Designing a minibinder against a streptococcal HicB antitoxin

The target is a HicB family antitoxin from a type II toxin-antitoxin system of Streptococcus, possibly a single domain of the protein.

Target sequence: MMLKAYPAIFHKEINGYWVEVPEFAGGTQGGNFEEAMMNAQEFLQAILETHQKEGITWPNPSDMEQKSCTDSSANLVKVEVHENQLKL

Starting binder, 93 residues: MNVERAVNSVVRMIERKLRRERVIGVKILAALSEDEEEIREFVELLKSRLRELGIDVDITVEYGEVKMPPVREGILAIMLSGNLLVEVELEPR

Predicted structure:
Amino acid sequence: MMLKAYPAIFHKEINGYWVEVPEFAGGTQGGNFEEAMMNAQEFLQAILETHQKEGITWPNPSDMEQKSCTDSSANLVKVEVHENQLKL
Amino acid sequence: MNVERAVNSVVRMIERKLRRERVIGVKILAALSEDEEEIREFVELLKSRLRELGIDVDITVEYGEVKMPPVREGILAIMLSGNLLVEVELEPR
Repeated sequence: MMLKAYPAIFHKEINGYWVEVPEFAGGTQGGNFEEAMMNAQEFLQAILETHQKEGITWPNPSDMEQKSCTDSSANLVKVEVHENQLKL
Repeated sequence: MNVERAVNSVVRMIERKLRRERVIGVKILAALSEDEEEIREFVELLKSRLRELGIDVDITVEYGEVKMPPVREGILAIMLSGNLLVEVELEPR
């Protein structure tokens, strides 16, 4: 069992959050923080499962810190992904 | 782009929404730098995989500048590689 956490930047906007996942140059959205977090987790799980099925090593999560977010509406969140949950 | 991998990722995210919602449309915005043949392959495979789930909807494609749009209710937005944005239109069951 392997646990990894990838940094994601949650950008608050009027109607919710958009989520930037720099490791994969991708992202998703949600109408509130909980929905955005769930979608971000599902985004990462979906991508990493296909890597695992193809025998491609998961990239190492980058070392990002909250101080890297200069926009006050942006929050860094570490999104956890579990190898066992990739079969969902 | 690995077309099969990209499609599988989108399908998995859609599958997780099907418990409470149904898909009523799909829109794709692709960067002008993308290979049109690869985008066509992506669309065809996505359409096929959605049909296996009982989803038969139109998929529209635009080419342009890809950036995350404002959040809209009923839209699942999935950005892949910064060059492909998939917007899945969802309706409550």

The site has two main parts: a helical face running from the target's Glu35 to Glu54, and a strand from Ala25 to Gly30, with Glu13, Asn15 and Trp18 nearby. The binder lays its first helix on the helical face, while its third strand and the preceding loop meet the target's strand.

Nothing here is measured: the structures are predictions, and each effect is a computed judgement of the modelled interface. Every mutant is made from, and compared with, the best design so far, called the reference. Mutated residues always belong to the binder, and the partners they contact belong to the target.

In the binder's first helix, Arg5 touches Thr50 and forms a salt bridge with Glu54, and Asn8 also touches Thr50. What happens with R5L+N8L?

Result: The pair is predicted to be tolerated, and the reference stays. Both leucines meet Thr50, and Leu5 also reaches His51, Glu54 and Ile56. Nonpolar contact may compensate for the lost salt bridge, or the bridge may contribute little.

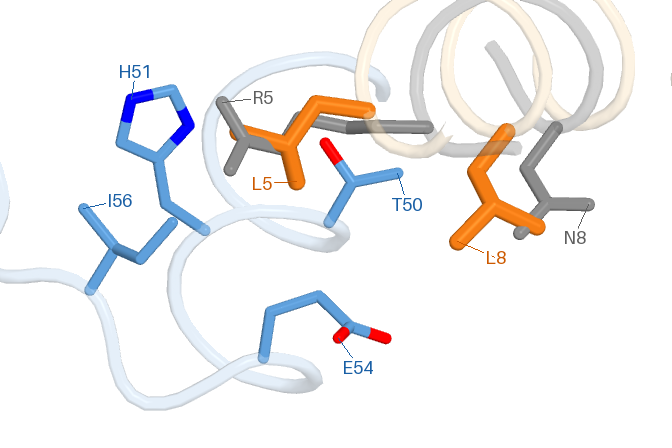
R5L+N8L beside the target's Thr50, His51, Glu54 and Ile56, with old side chains gray, new ones orange and target residues blue. Here and below, any dashes link polar atoms that lie close in one sampled model; some don't hold up in repeat predictions, and the text doesn't count them.

The binder's loop residue Val71 rests against Glu13, Asn15, Gly16 and Gln29, with a backbone hydrogen bond to Glu13. How does R5A+V71Y fare, which also shortens Arg5?

Result: Predicted affinity is about the same. Ala5 keeps only Thr50, while Tyr71 gives up Glu13 and Gly16 and extends to Gly30 and Gly31. Gains and losses may cancel.

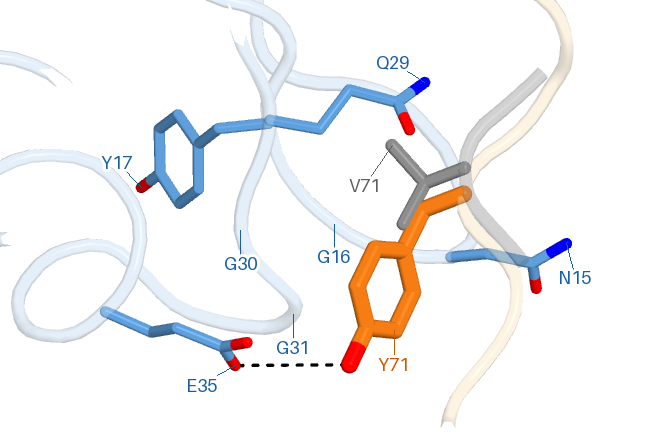
V71Y near the target's Asn15, Gln29, Gly30 and Gly31.

The binder's Met13 lies against Glu42 and Phe43 on the target helix. What if it changes along with Arg5 and Val71, in R5H+M13E+V71L?

Result: The mutant is expected to be a far weaker binder. No reliable binding arrangement emerges, so its contacts cannot be read. A carboxylate beside the target's acidic Glu42 and nonpolar Phe43 is a plausible cause, though not an isolated one.

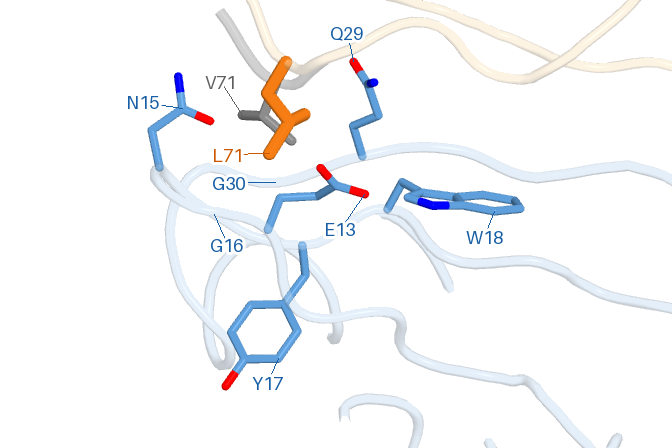
V71L with the target's Glu13, Asn15, Trp18 and Gln29.

The binder's Arg16 touches Glu42 and Leu88, and Ser81 makes a backbone hydrogen bond with Ala25. What does R16G+S81E do?

Result: The modelled interface is essentially unchanged in quality. Gly16 only grazes Glu42, suggesting that the arginine is dispensable. Glu81 keeps the bond to Ala25, which needs no particular side chain.

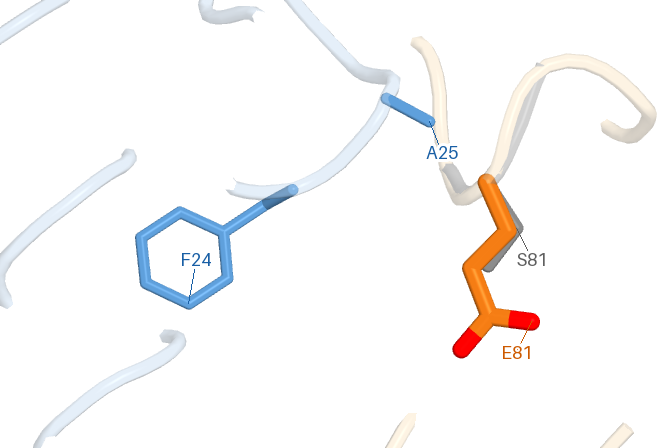
S81E beside the target's Phe24 and Ala25.

The binder's Lys17 hydrogen-bonds to Asn39. What follows from K17S+V71L+S81G, which also alters the loop contact around Gln29 and the residue paired with Ala25?

Result: Predicted affinity is lower. Ser17 has no lasting partner, Leu71 shifts to Gln29, Gly30 and Gly31 without the bond to Glu13, and Gly81 still pairs with Ala25. Losing the lysine's reach may matter, but any of the three could contribute.

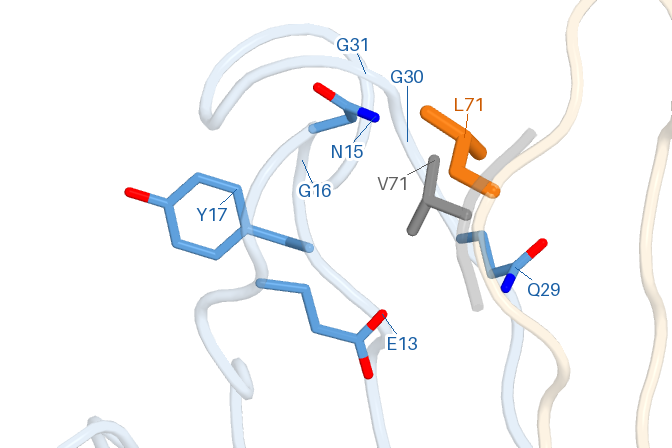
V71L against the target's Gln29, Gly30 and Gly31.

Met79, in the binder's third strand, covers Gly26 and Gly27 and pairs with the backbone of Gly27. Pro70 only brushes Glu13 and Gln29. How does P70K+M79R compare?

Result: These mutations are predicted to be damaging. Both positions keep their contacts, although the binder's Met68 loses Gly27. A charged group may suit the bare glycine surface poorly, or the loop may miss its rigid proline.

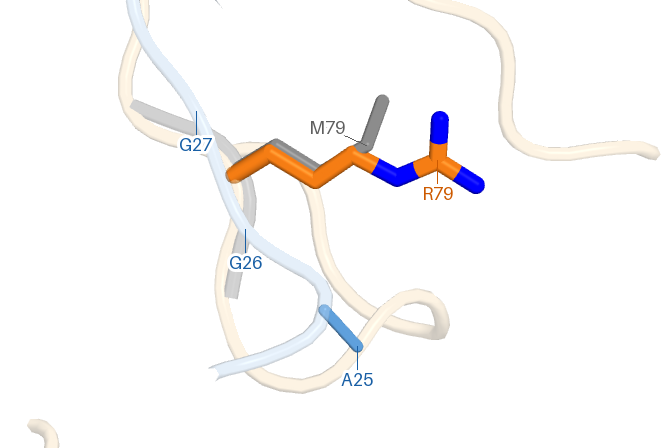
M79R over the target's Ala25, Gly26 and Gly27.

The binder's Met68 touches Trp18, Gly27, Thr28 and Gln29. What comes of R5Y+M68Q, which also replaces the arginine bridging to Glu54?

Result: The predictions show little difference. Tyr5 touches Thr50 and hydrogen-bonds to His51, while Gln68 keeps Trp18 and hydrogen-bonds to Glu13. The binder's Pro69 loses its bond to Gln29 but meets Trp18, so the loop seems to trade contacts evenly.

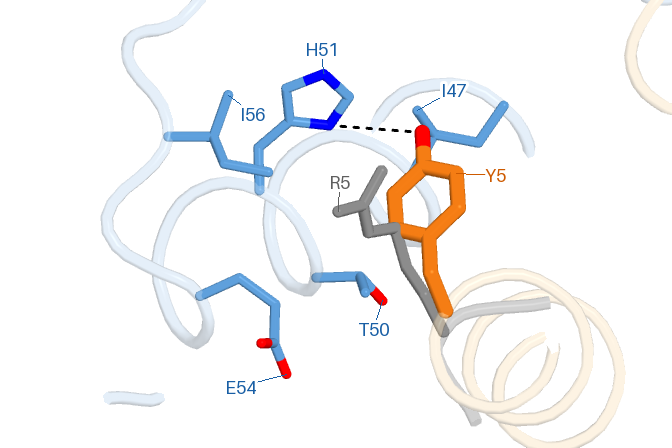
R5Y among the target's Thr50, His51 and Glu54.

Along the binder's third strand, Leu76 grazes Thr28 and Asn39, Ile78 touches Phe43, and Met79 covers the two glycines. What about L76K+I78V+M79W?

Result: A weaker binder is expected. Lys76 hydrogen-bonds to Asn39, Val78 keeps Phe43, and Trp79 adds Trp18, while the binder's Met13 loses Glu42 and Met68 loses Gly27. The bulky ring may crowd its neighbours, or valine may fill less space against Phe43.

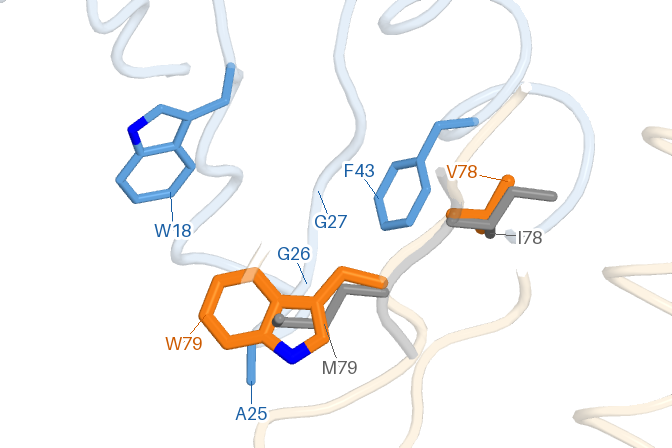
M79W+I78V near the target's Trp18, Gly26, Gly27 and Phe43.

The binder's Arg12 touches Ala46 and forms a salt bridge with Glu49, but sits near the like-charged Lys53. Glu21 has no steady partner, and Ala77 touches Gln29 and bonds through its backbone to Thr28. What is the effect of R12K+E21Y+A77N?

Result: All three together are predicted to be tolerated, with no clear gain. Lys12 preserves the salt bridge and adds Thr50, Tyr21 stays off the target, and Asn77 adds a hydrogen bond to Gln29. An extra hydrogen bond may gain little when it replaces one to water.

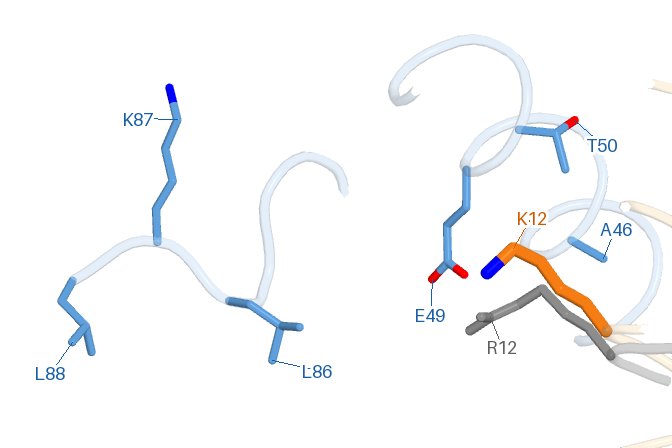
R12K beside the target's Ala46, Glu49 and Thr50.

R5K+L76M+M79F revisits the bridge to Glu54, the light touch on Thr28 and Asn39, and the cover over Gly26 and Gly27. Which way does it go?

Result: The modelled interface deteriorates. Lys5 keeps only Thr50, Met76 loses touch with the target, and Phe79 retains methionine's contacts. Since earlier mutants shed the salt bridge without penalty, suspicion falls on the strand, where a rigid ring may fit less well than flexible methionine.

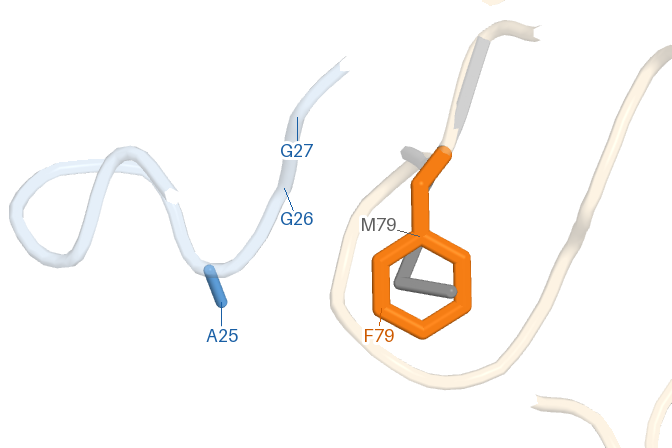
M79F over the target's Ala25, Gly26 and Gly27.

The binder's Gly82 makes a backbone hydrogen bond with Ala25, and Arg12 pairs with Glu49 near Lys53. What does R12Y+G82P bring?

Result: The pair is predicted to be advantageous and becomes the reference. Tyr12 lies across Gln45, Ala46 and Glu49, without the salt bridge or the like-charge encounter. Pro82 rests on Ala25, though positions 81 and 82 both lose their backbone bonds to it, and the binder's Ser9 gains a hydrogen bond to Thr50. A broad ring on the helix and a stiffer loop could each help; their shares are unknown.

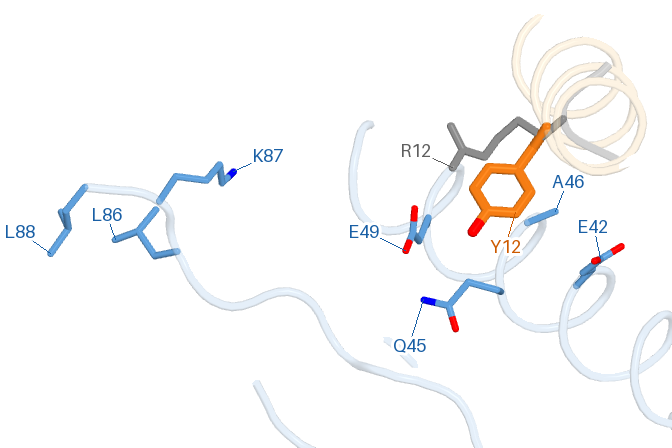
R12Y against the target's Gln45, Ala46 and Glu49.

In this reference, Asn8 touches Thr50, Tyr63 has no steady partner, and Val71 meets Asn15, Gly16 and Gln29 while bonding to Glu13. How does N8S+Y63W+V71F fare?

Result: Predicted affinity is higher, so these mutations are carried forward too. Ser8 keeps Thr50, Trp63 stays off the target, and Phe71 covers Asn15, Gln29, Gly30 and Gly31. Glycines leave room for a flat ring, which may explain the gain. However, tyrosine made the same contacts in a neutral mutant, so phenylalanine cannot take sole credit.

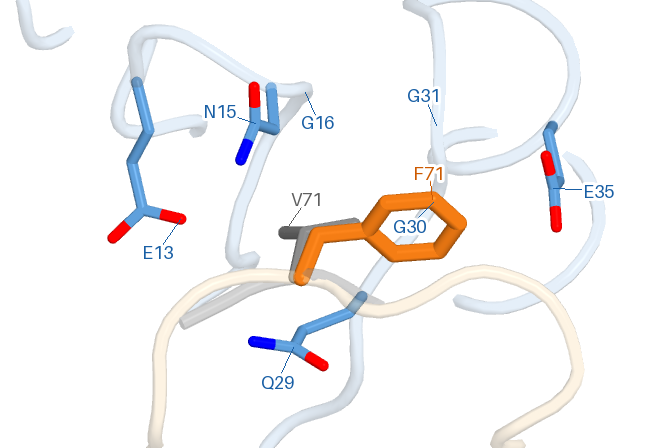
V71F with the target's Asn15, Gln29, Gly30 and Gly31.

With Pro70 brushing Glu13 and Gln29, Phe71 on that patch, and Met79 paired with Gly27, what does P70I+F71R+M79P do?

Result: The modelled interface deteriorates sharply, and the binder can no longer be placed with confidence. Proline lacks the backbone NH used in strand pairing, making Pro79 a likely cause, though the loop mutations may add to it.

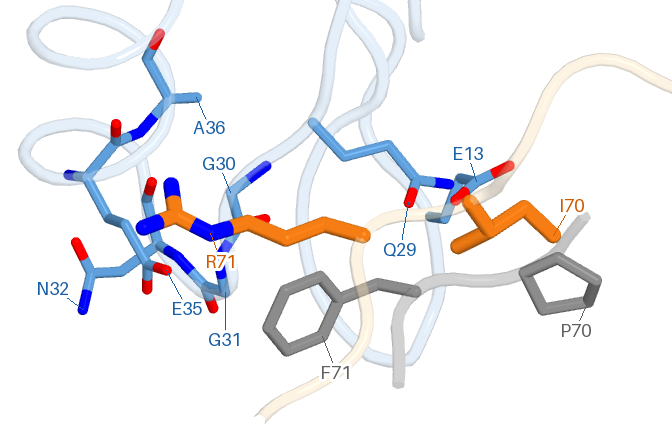
F71R+P70I laid onto the reference's pose, near the target's Glu13, Gln29, Gly30 and Gly31.

Near the binder's start, Asn2 grazes Glu54 and Glu4 has no steady partner. What if both change along with the ring over Gly30 and Gly31, in N2R+E4Q+F71Q?

Result: This mutant is expected to be a weaker binder. Arg2 and Gln4 make no lasting contact, and Gln71 meets the same residues as phenylalanine. The contacts alone do not explain the loss, but a polar amide may cover the patch less well than a ring.

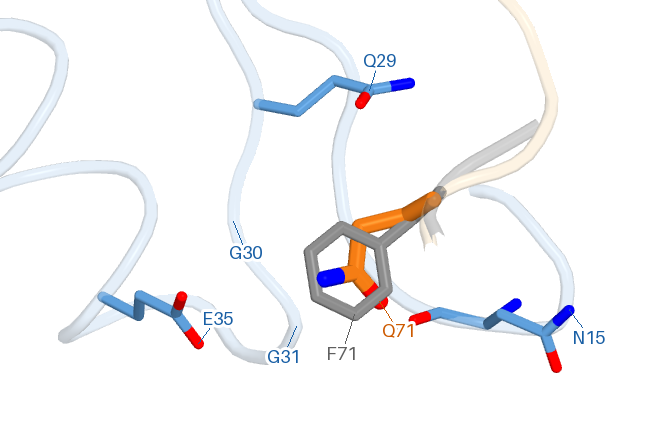
F71Q with the target's Asn15, Gln29, Gly30 and Gly31.

Back on the binder's strand, Leu76 brushes Thr28 and Asn39, Ala77 meets Thr28 and Gln29, and Met79 covers Gly26 and Gly27. How does L76V+A77K+M79V compare?

Result: It is predicted to be severely damaging. Val76 loses contact, Lys77 adds a hydrogen bond to Gln29, and Val79 keeps the strand pairing. Elsewhere, the binder's Lys17 loses Asn39 and Phe71 slides from Asn15 toward Glu35. The shorter valines may alter how the binder sits.

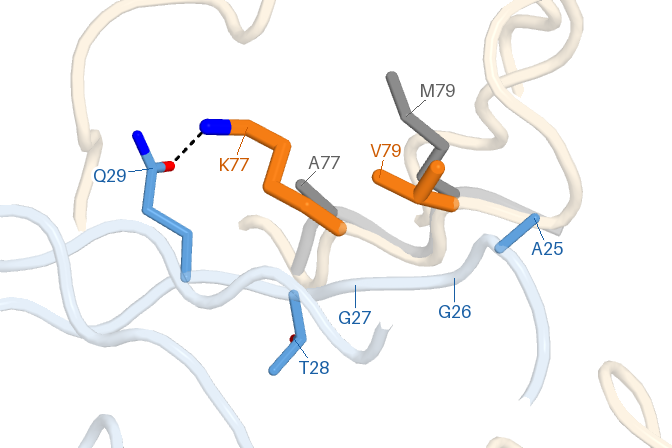
M79V+A77K along the target's strand from Ala25 to Gln29.

The reference's Arg5 touches Thr50 and His51 and bridges to Glu54. Lys17 bonds to Asn39 and now bridges to Glu42, while Ser81 grazes Ala25. What happens with R5N+K17N+S81I?

Result: Predicted affinity is far lower. Asn5 keeps only Thr50, Asn17 merely brushes Met38 and Glu42, and the binder's Ser8 and Ser9 lose their links to Thr50, although Ile81 regains the backbone bond to Ala25. Loosening both ends of the helix at once may be the cause.

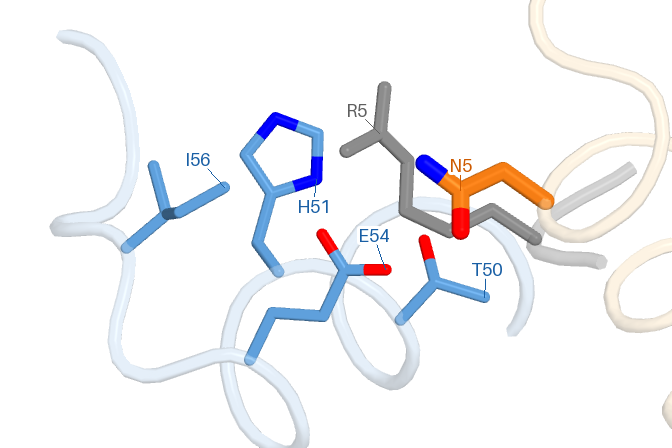
R5N near the target's Thr50, His51 and Glu54.

The best design overall carries N8S+R12Y+Y63W+V71F+G82P. It is expected to be a far stronger binder than the start, and its interface is predicted with confidence.

Final sequence: MNVERAVSSVVYMIERKLRRERVIGVKILAALSEDEEEIREFVELLKSRLRELGIDVDITVEWGEVKMPPFREGILAIMLSPNLLVEVELEPR

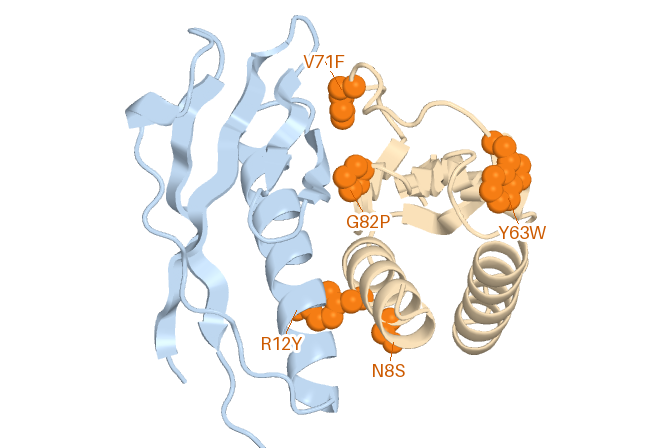
The final complex, with the target pale blue, the binder pale orange and side chains that differ from the start as orange spheres.

What does this target want? Along its strand, the predictions favor backbone bonds from the binder's Pro69, Ala77 and Met79, with Ile78 against the target's Phe43. Flexible, nonpolar Met79 appears to suit the target's Gly26 and Gly27: every mutant replacing it fares worse, although each carries other mutations. Phenylalanine at binder position 71 is favored over the target's Gly30 and Gly31, and Pro82 against Ala25 accompanies a gain.

Along the target helix, the predictions favor the binder's aromatic Tyr12 across Gln45, Ala46 and Glu49, nonpolar Met13 at Phe43, long, positive Lys17 reaching Asn39 and Glu42, and small Ser9 by Thr50. Binder positions 5, 8 and 16 look more forgiving. The modelled outcomes argue against an acid at 13, a shorter residue at 17, glutamine or arginine at 71, proline in the pairing strand, and assuming that an added hydrogen bond makes a better interface.